Antibody mutations at an interface with the general stress protein CsbD

The target was the general stress protein CsbD from Hyphomicrobiaceae, possibly one domain of it. The site combined helical surface with adjoining loops and included several charged residues. The binder was an antibody Fv with a heavy chain (HC) and a light chain (LC), each numbered sequentially.

Target: MTDNAQAQKNTQTNTASPSGMRGEIEQKWGKFSHQEIRALKDNADLVSQVQSKYSLDHEEAKREVDAFANGRQL

Starting design: VH: EVQLQQSGPELVKPGASVKVSCKASGYKFTDYAIYWVKQNHGESLEWIAYILPYYDQTFYNQKFQGKATVTLDKSSSTAFMHLNSLTSEDSAVYYCARAHRGLDFWGQGTLVTVSA VL: QAVVTQESALTTSPGETVTLTCRSSTGLDASRLTVNWVQEKPDHLFSGLIGVDNRRAPGVPARFSGSLTGDKAVLTITGAQTEDEAIYFCALEHNNVPVFGGGTKLTVL

The predicted pose of the binder on its target:
Amino acid sequence: MTDNAQAQKNTQTNTASPSGMRGEIEQKWGKFSHQEIRALKDNADLVSQVQSKYSLDHEEAKREVDAFANGRQL
Amino acid sequence: EVQLQQSGPELVKPGASVKVSCKASGYKFTDYAIYWVKQNHGESLEWIAYILPYYDQTFYNQKFQGKATVTLDKSSSTAFMHLNSLTSEDSAVYYCARAHRGLDFWGQGTLVTVSA
Amino acid sequence: QAVVTQESALTTSPGETVTLTCRSSTGLDASRLTVNWVQEKPDHLFSGLIGVDNRRAPGVPARFSGSLTGDKAVLTITGAQTEDEAIYFCALEHNNVPVFGGGTKLTVL
């Protein structure tokens, strides 16, 4: 019984607003949609997306993401 | 000084292919996105694709999927756009442009004329 | 698909302030849109003017400024000069797809 409930909870994340580190991404970078935030694979993917959405050079984008993450990984 | 130098004009027959080059200088090539833009006869502009050279990632306007292929050579700081199966509708001037907080520097354009 | 609309032509005189507008058929949401302004001078000479957050590109004179007002993006040239005669395009980015307006031909007489 409890295993099915946990499986149900795990399958609903794609329809909800982002939370945790992904919710913080939404607050910091308004050009991301909820779907785009949920689709982010890792921190390198976040760097490339920030670079493209904000037309930054790679070093600017990496500095922004590194400061935001503060050692955390997606 | 940032410069984007494009290859010269092309006159080709329907069904042929062309490869337009865009050589960048005056900045670190891998740090900036390169956009490709088509300017039609009515002077309208269409985005074709962009590439992030650091990641070798490409993104295409779906209208140009299958028509255009964007590649790069990091060692020569050159981006390329290949257009295949050309028709008269592909006759246009094609530009590369660097992105840094907007499309700040543009190539001089490459005229492609498709004529029977 | 969004349609981006600009005035086809405007005429001004040296020293005058002129505004160019850029509208999207789907409206403007500054939190989601990137607005770019580019200048085309004769013989296909393109250069960036205004980019992300309405910042001027390097080397662009201070007389060029960008803003968002209600339902439109605006390029303002304060004290137009004869060398400002050009075609001006805006581009609005929706879902990572930039869409260009048709361009405004500015004549400075």

Structures and outcomes alike came from computation, not from an assay. Each trial was built on and compared with the baseline, the best design up to that point. Binder residues are marked HC or LC, and unmarked residues belong to the target.

Trial 1. HC Leu52Asn, Tyr54Ala and Tyr55Leu, all in CDR-H2, were predicted to weaken binding. HC Leu52 had lain against Ser48 and Gln51, HC Tyr54 against His58, and HC Tyr55 against Ser48 and His58, hydrogen bonding to the latter. The variant could not be placed reliably, perhaps because so much contact surface was removed at once.

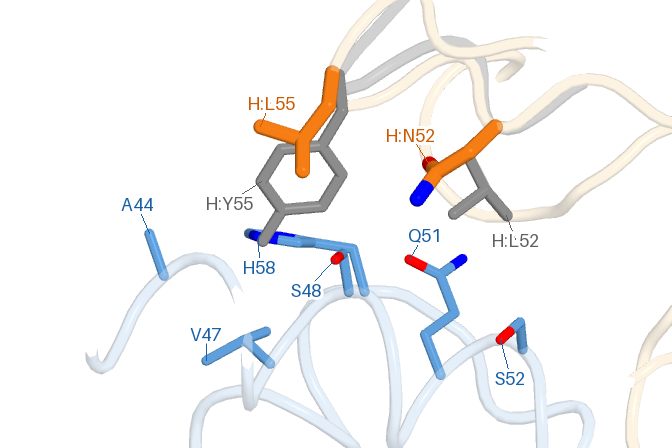
HC Tyr55Leu and Leu52Asn laid onto the earlier pose near Ser48, Gln51 and His58, with old side chains gray, new ones orange and target residues blue. The close-ups each come from a single predicted structure, whose polar contacts are dashed; the description keeps to bonds found in a majority of the models.

Trial 2. HC Asp31Tyr with HC Leu52Ser ranked worse. HC Asp31, in CDR-H1, had made backbone hydrogen bonds to Gln51 and His58, though its charge sat close to Asp57 and Glu59. Any relief from neutralizing it may have been outweighed by tyrosine's bulk or the loss of leucine's packing. No dependable pose emerged to settle this.

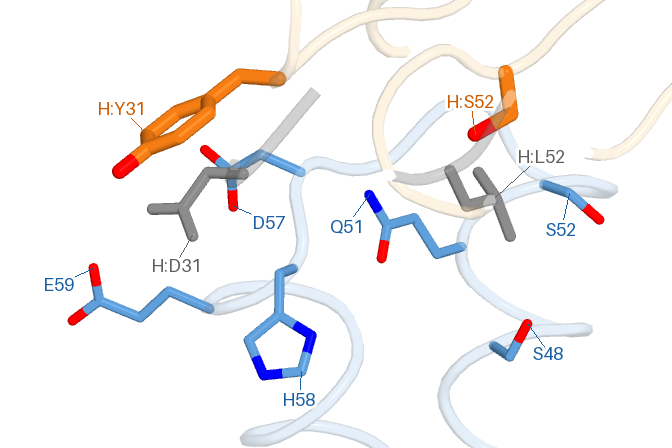
HC Asp31Tyr and Leu52Ser with Ser48, Gln51, Asp57, His58 and Glu59.

Trial 3. Combining HC Tyr32Arg and HC Leu52Trp was predicted to destabilize the complex. HC Tyr32 had rested on Asp57, a plausible partner for arginine, but tryptophan may have been too large for leucine's place on the helix. The binding geometry was too uncertain to check either idea.

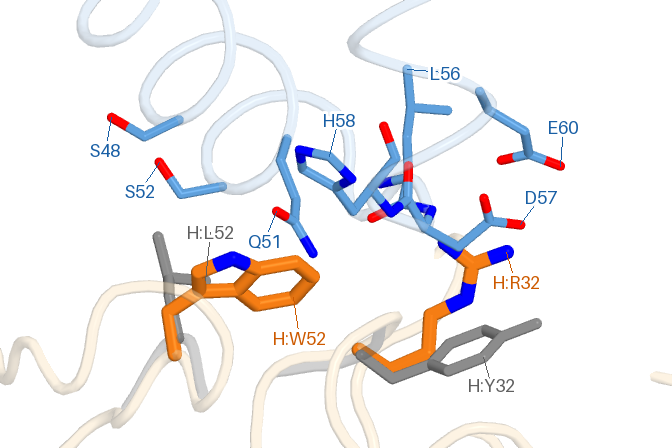
HC Leu52Trp and Tyr32Arg laid onto the earlier pose near Ser48, Gln51 and Asp57.

Trial 4. HC Tyr54Gln and LC Thr34Glu were predicted to be damaging together. The first removed a ring from His58, while the second put an acid in CDR-L1 where threonine had grazed Lys31 and Lys53. Those lysines might have suited glutamate, but the model found no convincing arrangement.

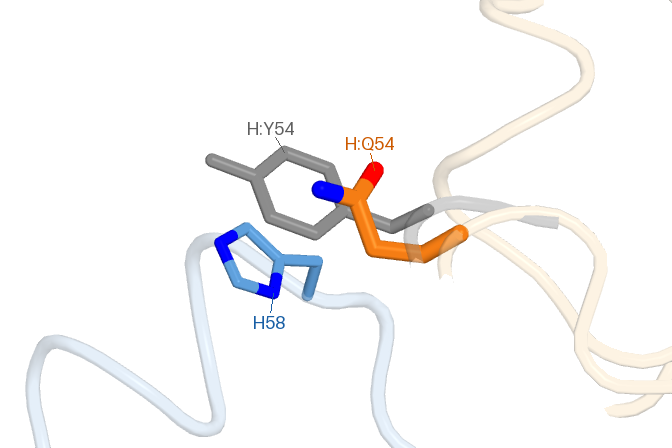
HC Tyr54Gln beside His58.

Trial 5. HC Tyr50Phe with HC His100Tyr was predicted to strengthen binding and became the baseline. HC Phe50 kept the contact with Ser52. In CDR-H3, HC Tyr100 preserved histidine's packing on Leu56 and hydrogen bond to Glu60, and also lay against Asp57 and Glu60. The broader coverage may have helped, as may the loss of the hydroxyl at HC 50.

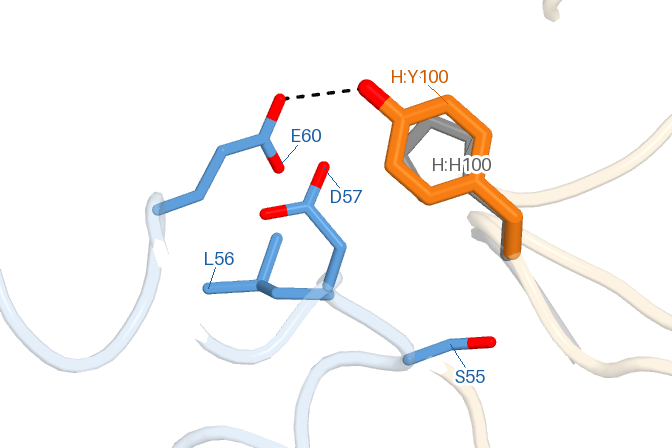
HC His100Tyr with Leu56, Asp57 and Glu60.

Trial 6. LC Leu33Gln, Thr34Gln and Asn96Tyr ranked worse. LC Leu33 had brushed Lys31, LC Thr34 had hydrogen bonded to it, and LC Asn96, in CDR-L3, had packed against Lys53. Larger polar residues may have fitted poorly around these lysines, but the resulting pose was unreliable.

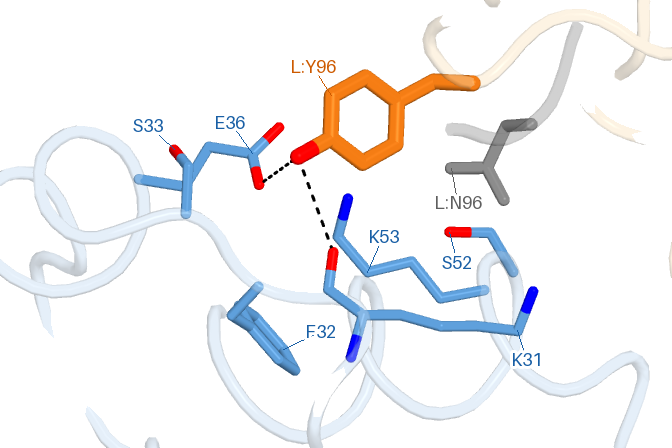
LC Asn96Tyr with Lys31, Glu36, Ser52 and Lys53.

Trial 7. For HC Tyr54Phe plus HC Gly102His, the prediction was much weaker binding. Phenylalanine retained the ring that had met His58, whereas histidine added bulk where glycine had only skimmed Ser55. Crowding of CDR-H3 was a plausible cause, although without a trustworthy structure the lost hydroxyl could not be excluded.

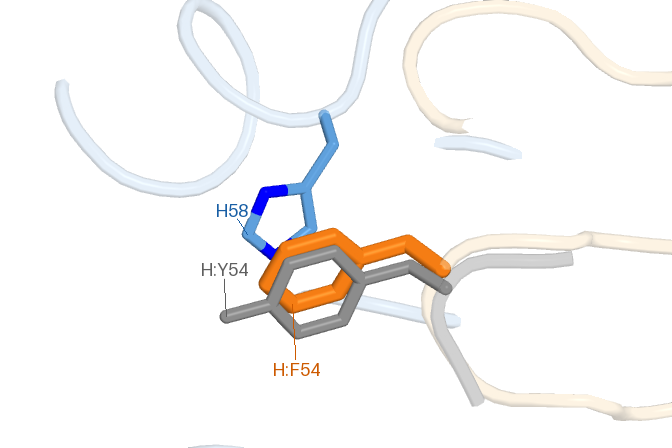
HC Tyr54Phe laid onto the earlier pose beside His58.

Trial 8. HC Asp31Asn and LC Val52Ser were predicted to stabilize the complex and were carried forward. HC Asn31 kept the backbone bonds to Gln51 and His58 and now packed against Glu59, without aspartate's like charge. LC 52, in CDR-L2, stayed in only marginal contact with Tyr54 and Ser55, so charge relief seemed the likelier explanation. Meanwhile HC Tyr55 gained contact with Ala44 but lost its Ser48 packing and His58 hydrogen bond.

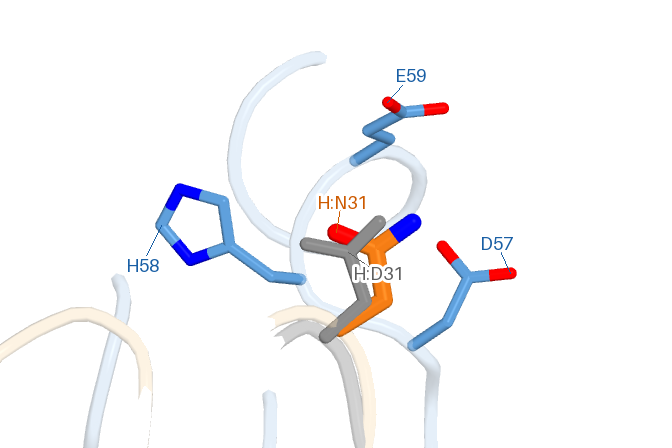
HC Asp31Asn with Asp57, His58 and Glu59.

Trial 9. HC Tyr32His with HC Phe50Ser was predicted to weaken binding. Histidine still met Asp57, but serine no longer held the contact with Ser52, and HC Gln57 traded its hydrogen bond to Ser48 for simple packing. New contacts from HC Asn31 to Asp57 and Glu59 did not compensate, suggesting that the ring at HC 50 filled useful space.

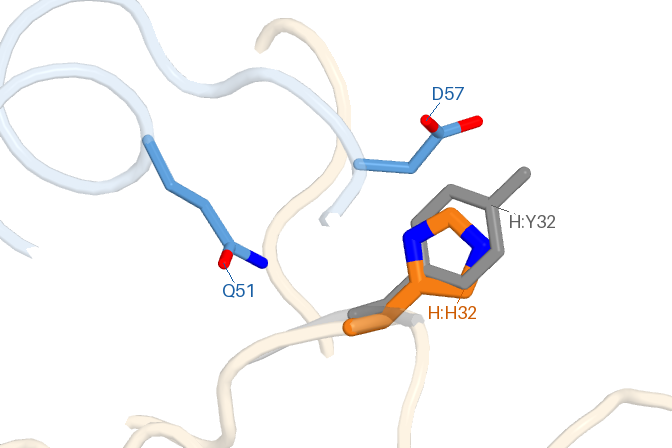
HC Tyr32His with Gln51 and Asp57.

Trial 10. HC Thr30Gln, HC Tyr54Asn and LC Asn96Met together ranked far worse. HC Thr30 had been peripheral to His58, but HC Tyr54 had packed against it, and LC Asn96 had hydrogen bonded to Ser52 and the Lys53 backbone. Methionine's side chain could hardly replace those bonds, and asparagine offered no ring. The complex had no well-defined pose.

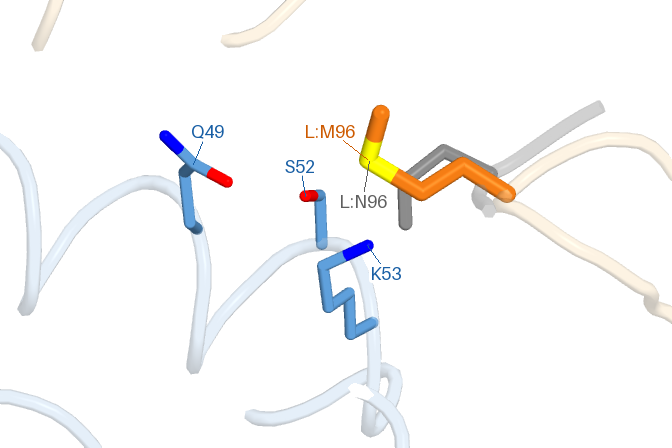
LC Asn96Met with Gln49, Ser52 and Lys53.

Trial 11. LC Glu93Gln and Asn95Ser, both in CDR-L3, were predicted to be advantageous and entered the baseline. LC Gln93 donated a hydrogen bond to the Ser52 backbone, where glutamate had made no stable contact. LC Ser95 turned glancing contacts with Glu36 and Lys53 into hydrogen bonds, and LC Asn96 gained one to Gln49. This network apparently outweighed the loss of the bond between LC Thr34 and Lys31.

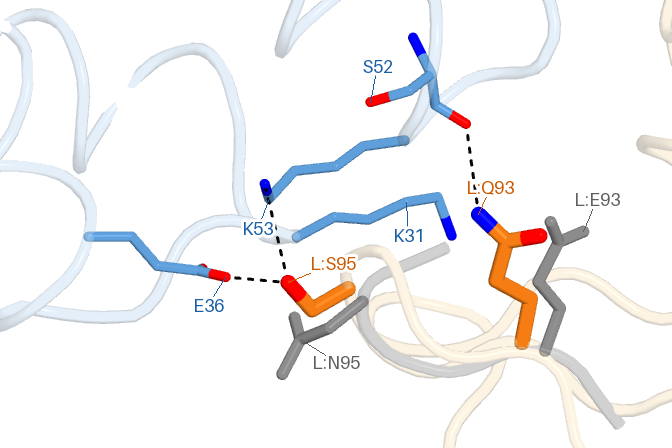
LC Asn95Ser and Glu93Gln with Glu36, Ser52 and Lys53.

Trial 12. HC Tyr32Arg with HC Arg101Glu was predicted to destabilize the complex severely. HC Arg32 formed a salt bridge with Asp57, but the charge reversal in CDR-H3 removed the one with Glu60. HC 101 and HC Gly102 each lost a backbone bond to Ser55, and HC Tyr100 lost its packing on Glu60. Placing an acid near this acidic patch was the probable cause.

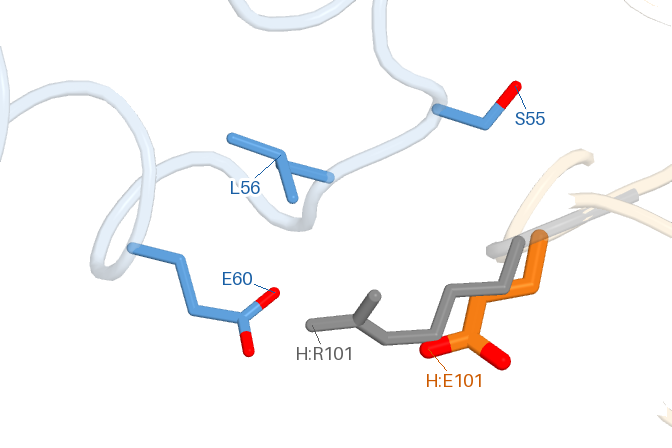
HC Arg101Glu with Ser55, Leu56 and Glu60.

Trial 13. HC Leu52His and LC Arg32His ranked much worse. The mutations replaced the aliphatic contact with Ser48 and Gln51 and shortened a side chain that had hydrogen bonded to the Gly30 backbone. Either could have mattered, and the variant's placement was too doubtful to tell.

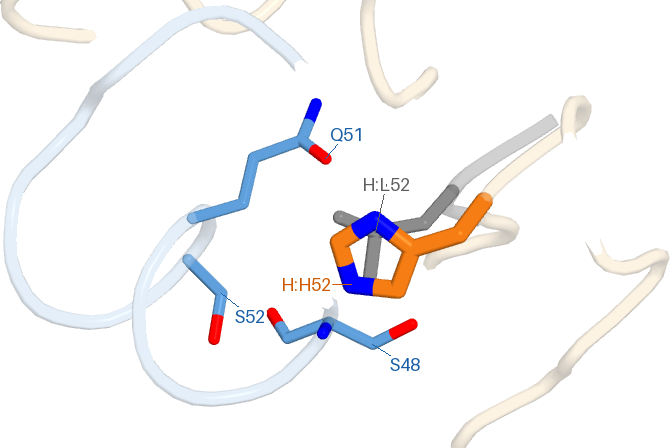
HC Leu52His with Ser48, Gln51 and Ser52.

Trial 14. HC Phe50Tyr, a lone reversion to the starting residue, was predicted to weaken binding. Tyrosine kept the packing on Ser52 and even added a hydrogen bond to it, so the contacts did not explain the result. Possibly burying the hydroxyl cost more than the bond returned.

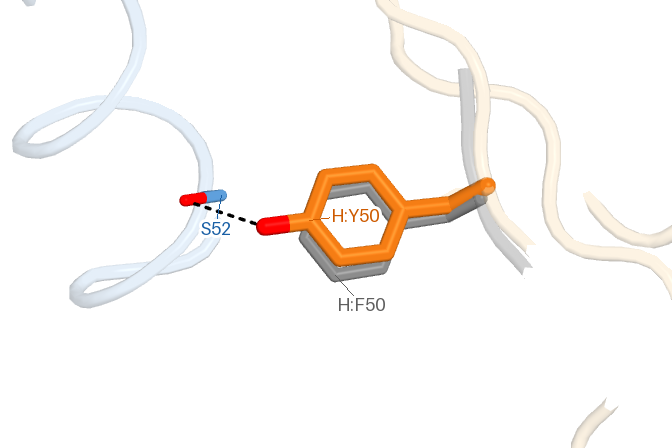
HC Phe50Tyr beside Ser52.

Trial 15. HC Gln57Lys alone was predicted to strengthen binding and was kept. This CDR-H2 lysine retained glutamine's hydrogen bond to Ser48 and added a salt bridge with Asp45. The gain most likely came from pairing with a nearby acid without giving up the existing bond.

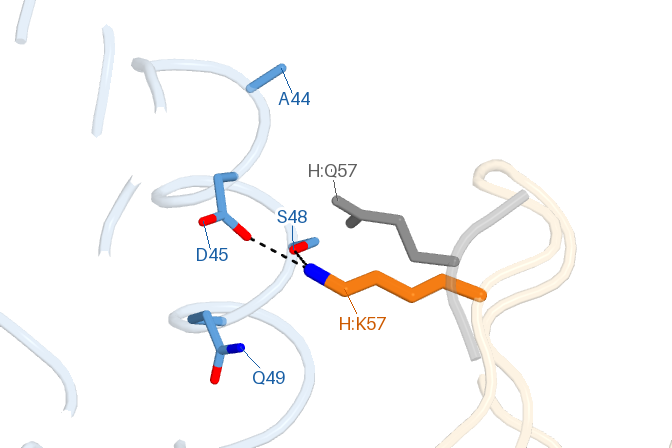
HC Gln57Lys with Asp45 and Ser48.

Trial 16. HC Phe50Tyr, LC Leu28Thr and LC Ser95Leu ranked worse as a set. HC Tyr50 again hydrogen bonded to Ser52, and LC 28 stayed clear of the target. LC Leu95 merely leaned on Glu36, where serine had bonded to Glu36 and Lys53. LC Ser52 gained a bond to the Tyr54 backbone, while HC Phe59 left Gln49. Since the tyrosine was already unfavorable alone, leucine's share remained uncertain.

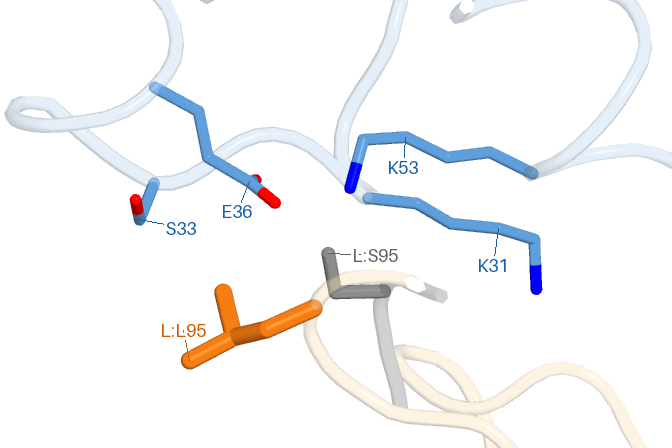
LC Ser95Leu with Glu36 and Lys53.

Trial 17. HC Leu52Pro with HC Tyr54Trp was predicted to be highly damaging. Proline may have distorted CDR-H2 and reduced the packing on Ser48 and Gln51, while tryptophan may have crowded His58. No credible pose was available to distinguish these effects.

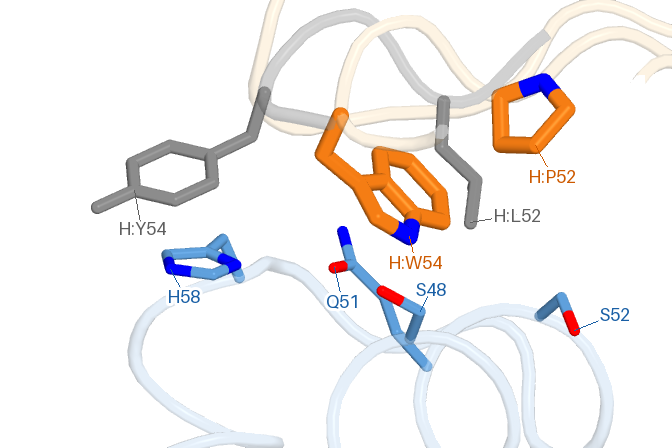
HC Tyr54Trp and Leu52Pro with Ser48, Gln51 and His58.

Trial 18. HC Tyr100Leu, LC Leu33Met and LC Thr34Leu were predicted to stabilize the complex and were adopted. HC Leu100 kept only the Leu56 contact, giving up Asp57 and Glu60, and HC Phe59 lost contact with Gln49. LC Met33 preserved the backbone bond to Lys31. LC Leu34 packed against Tyr54 and Ser55, where threonine had only grazed Lys31 and Lys53. This added nonpolar contact may have driven the gain, though no mutation was isolated.

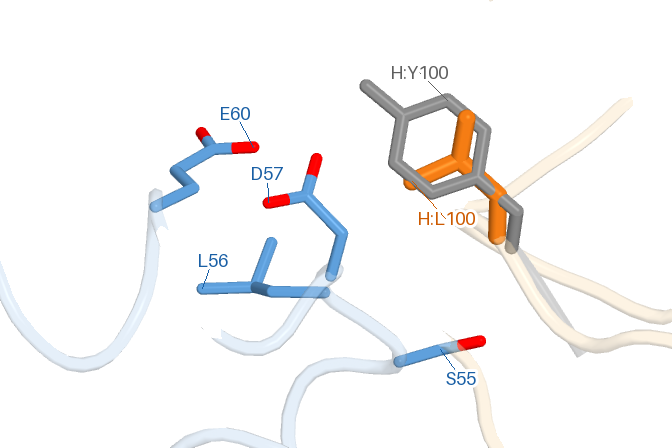
HC Tyr100Leu with Leu56, Asp57 and Glu60.

The design from trial 18 was the best overall, ranking far better than the start with a confidently predicted interface. It carried HC Asp31Asn, Tyr50Phe, Gln57Lys and His100Leu, and LC Leu33Met, Thr34Leu, Val52Ser, Glu93Gln and Asn95Ser.

Final design: VH: EVQLQQSGPELVKPGASVKVSCKASGYKFTNYAIYWVKQNHGESLEWIAFILPYYDKTFYNQKFQGKATVTLDKSSSTAFMHLNSLTSEDSAVYYCARALRGLDFWGQGTLVTVSA VL: QAVVTQESALTTSPGETVTLTCRSSTGLDASRMLVNWVQEKPDHLFSGLIGSDNRRAPGVPARFSGSLTGDKAVLTITGAQTEDEAIYFCALQHSNVPVFGGGTKLTVL

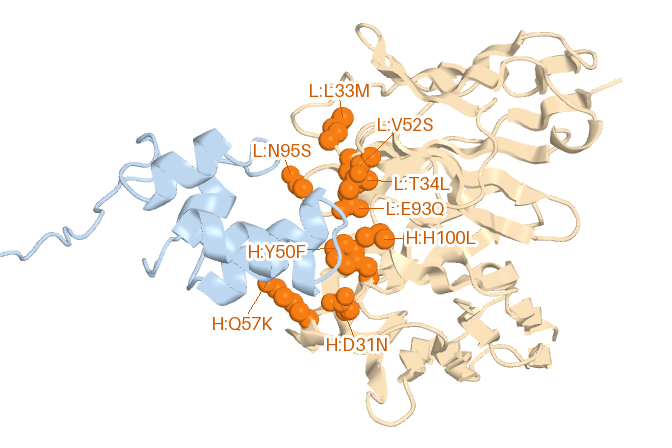
The whole final complex, with the target pale blue, the binder pale orange and side chains that differ from the start as orange spheres.

Against this target, the predictions favored positive or neutral residues facing the acids. HC Lys57 paired with Asp45, HC Arg101 with Glu60 and the unmutated HC Lys28 with Glu59, while neutral HC Asn31 sat among Asp57, His58 and Glu59. Acids at HC 31 and HC 101 appeared best avoided.

The helical face and neighboring loop favored nonpolar and aromatic packing: HC Phe50 on Ser52, HC Leu52 on Ser48 and Gln51, HC Tyr54 and Tyr55 on His58, HC Leu100 on Leu56, and LC Leu34 on Tyr54. HC 50 did better without a hydroxyl. Every variant altering HC Leu52 or HC Tyr54 ranked worse, although each also carried other mutations.

Elsewhere, the predictions favored neutral hydrogen bonding side chains in CDR-L3, with LC Gln93 and Asn96 meeting Ser52 and the latter also Gln49. LC Ser95 belonged to a favorable pair, but its bonds did not persist in the final model. HC Arg101 and Gly102 held Ser55 through their backbones, and adding bulk at HC 102 or LC 96 looked risky.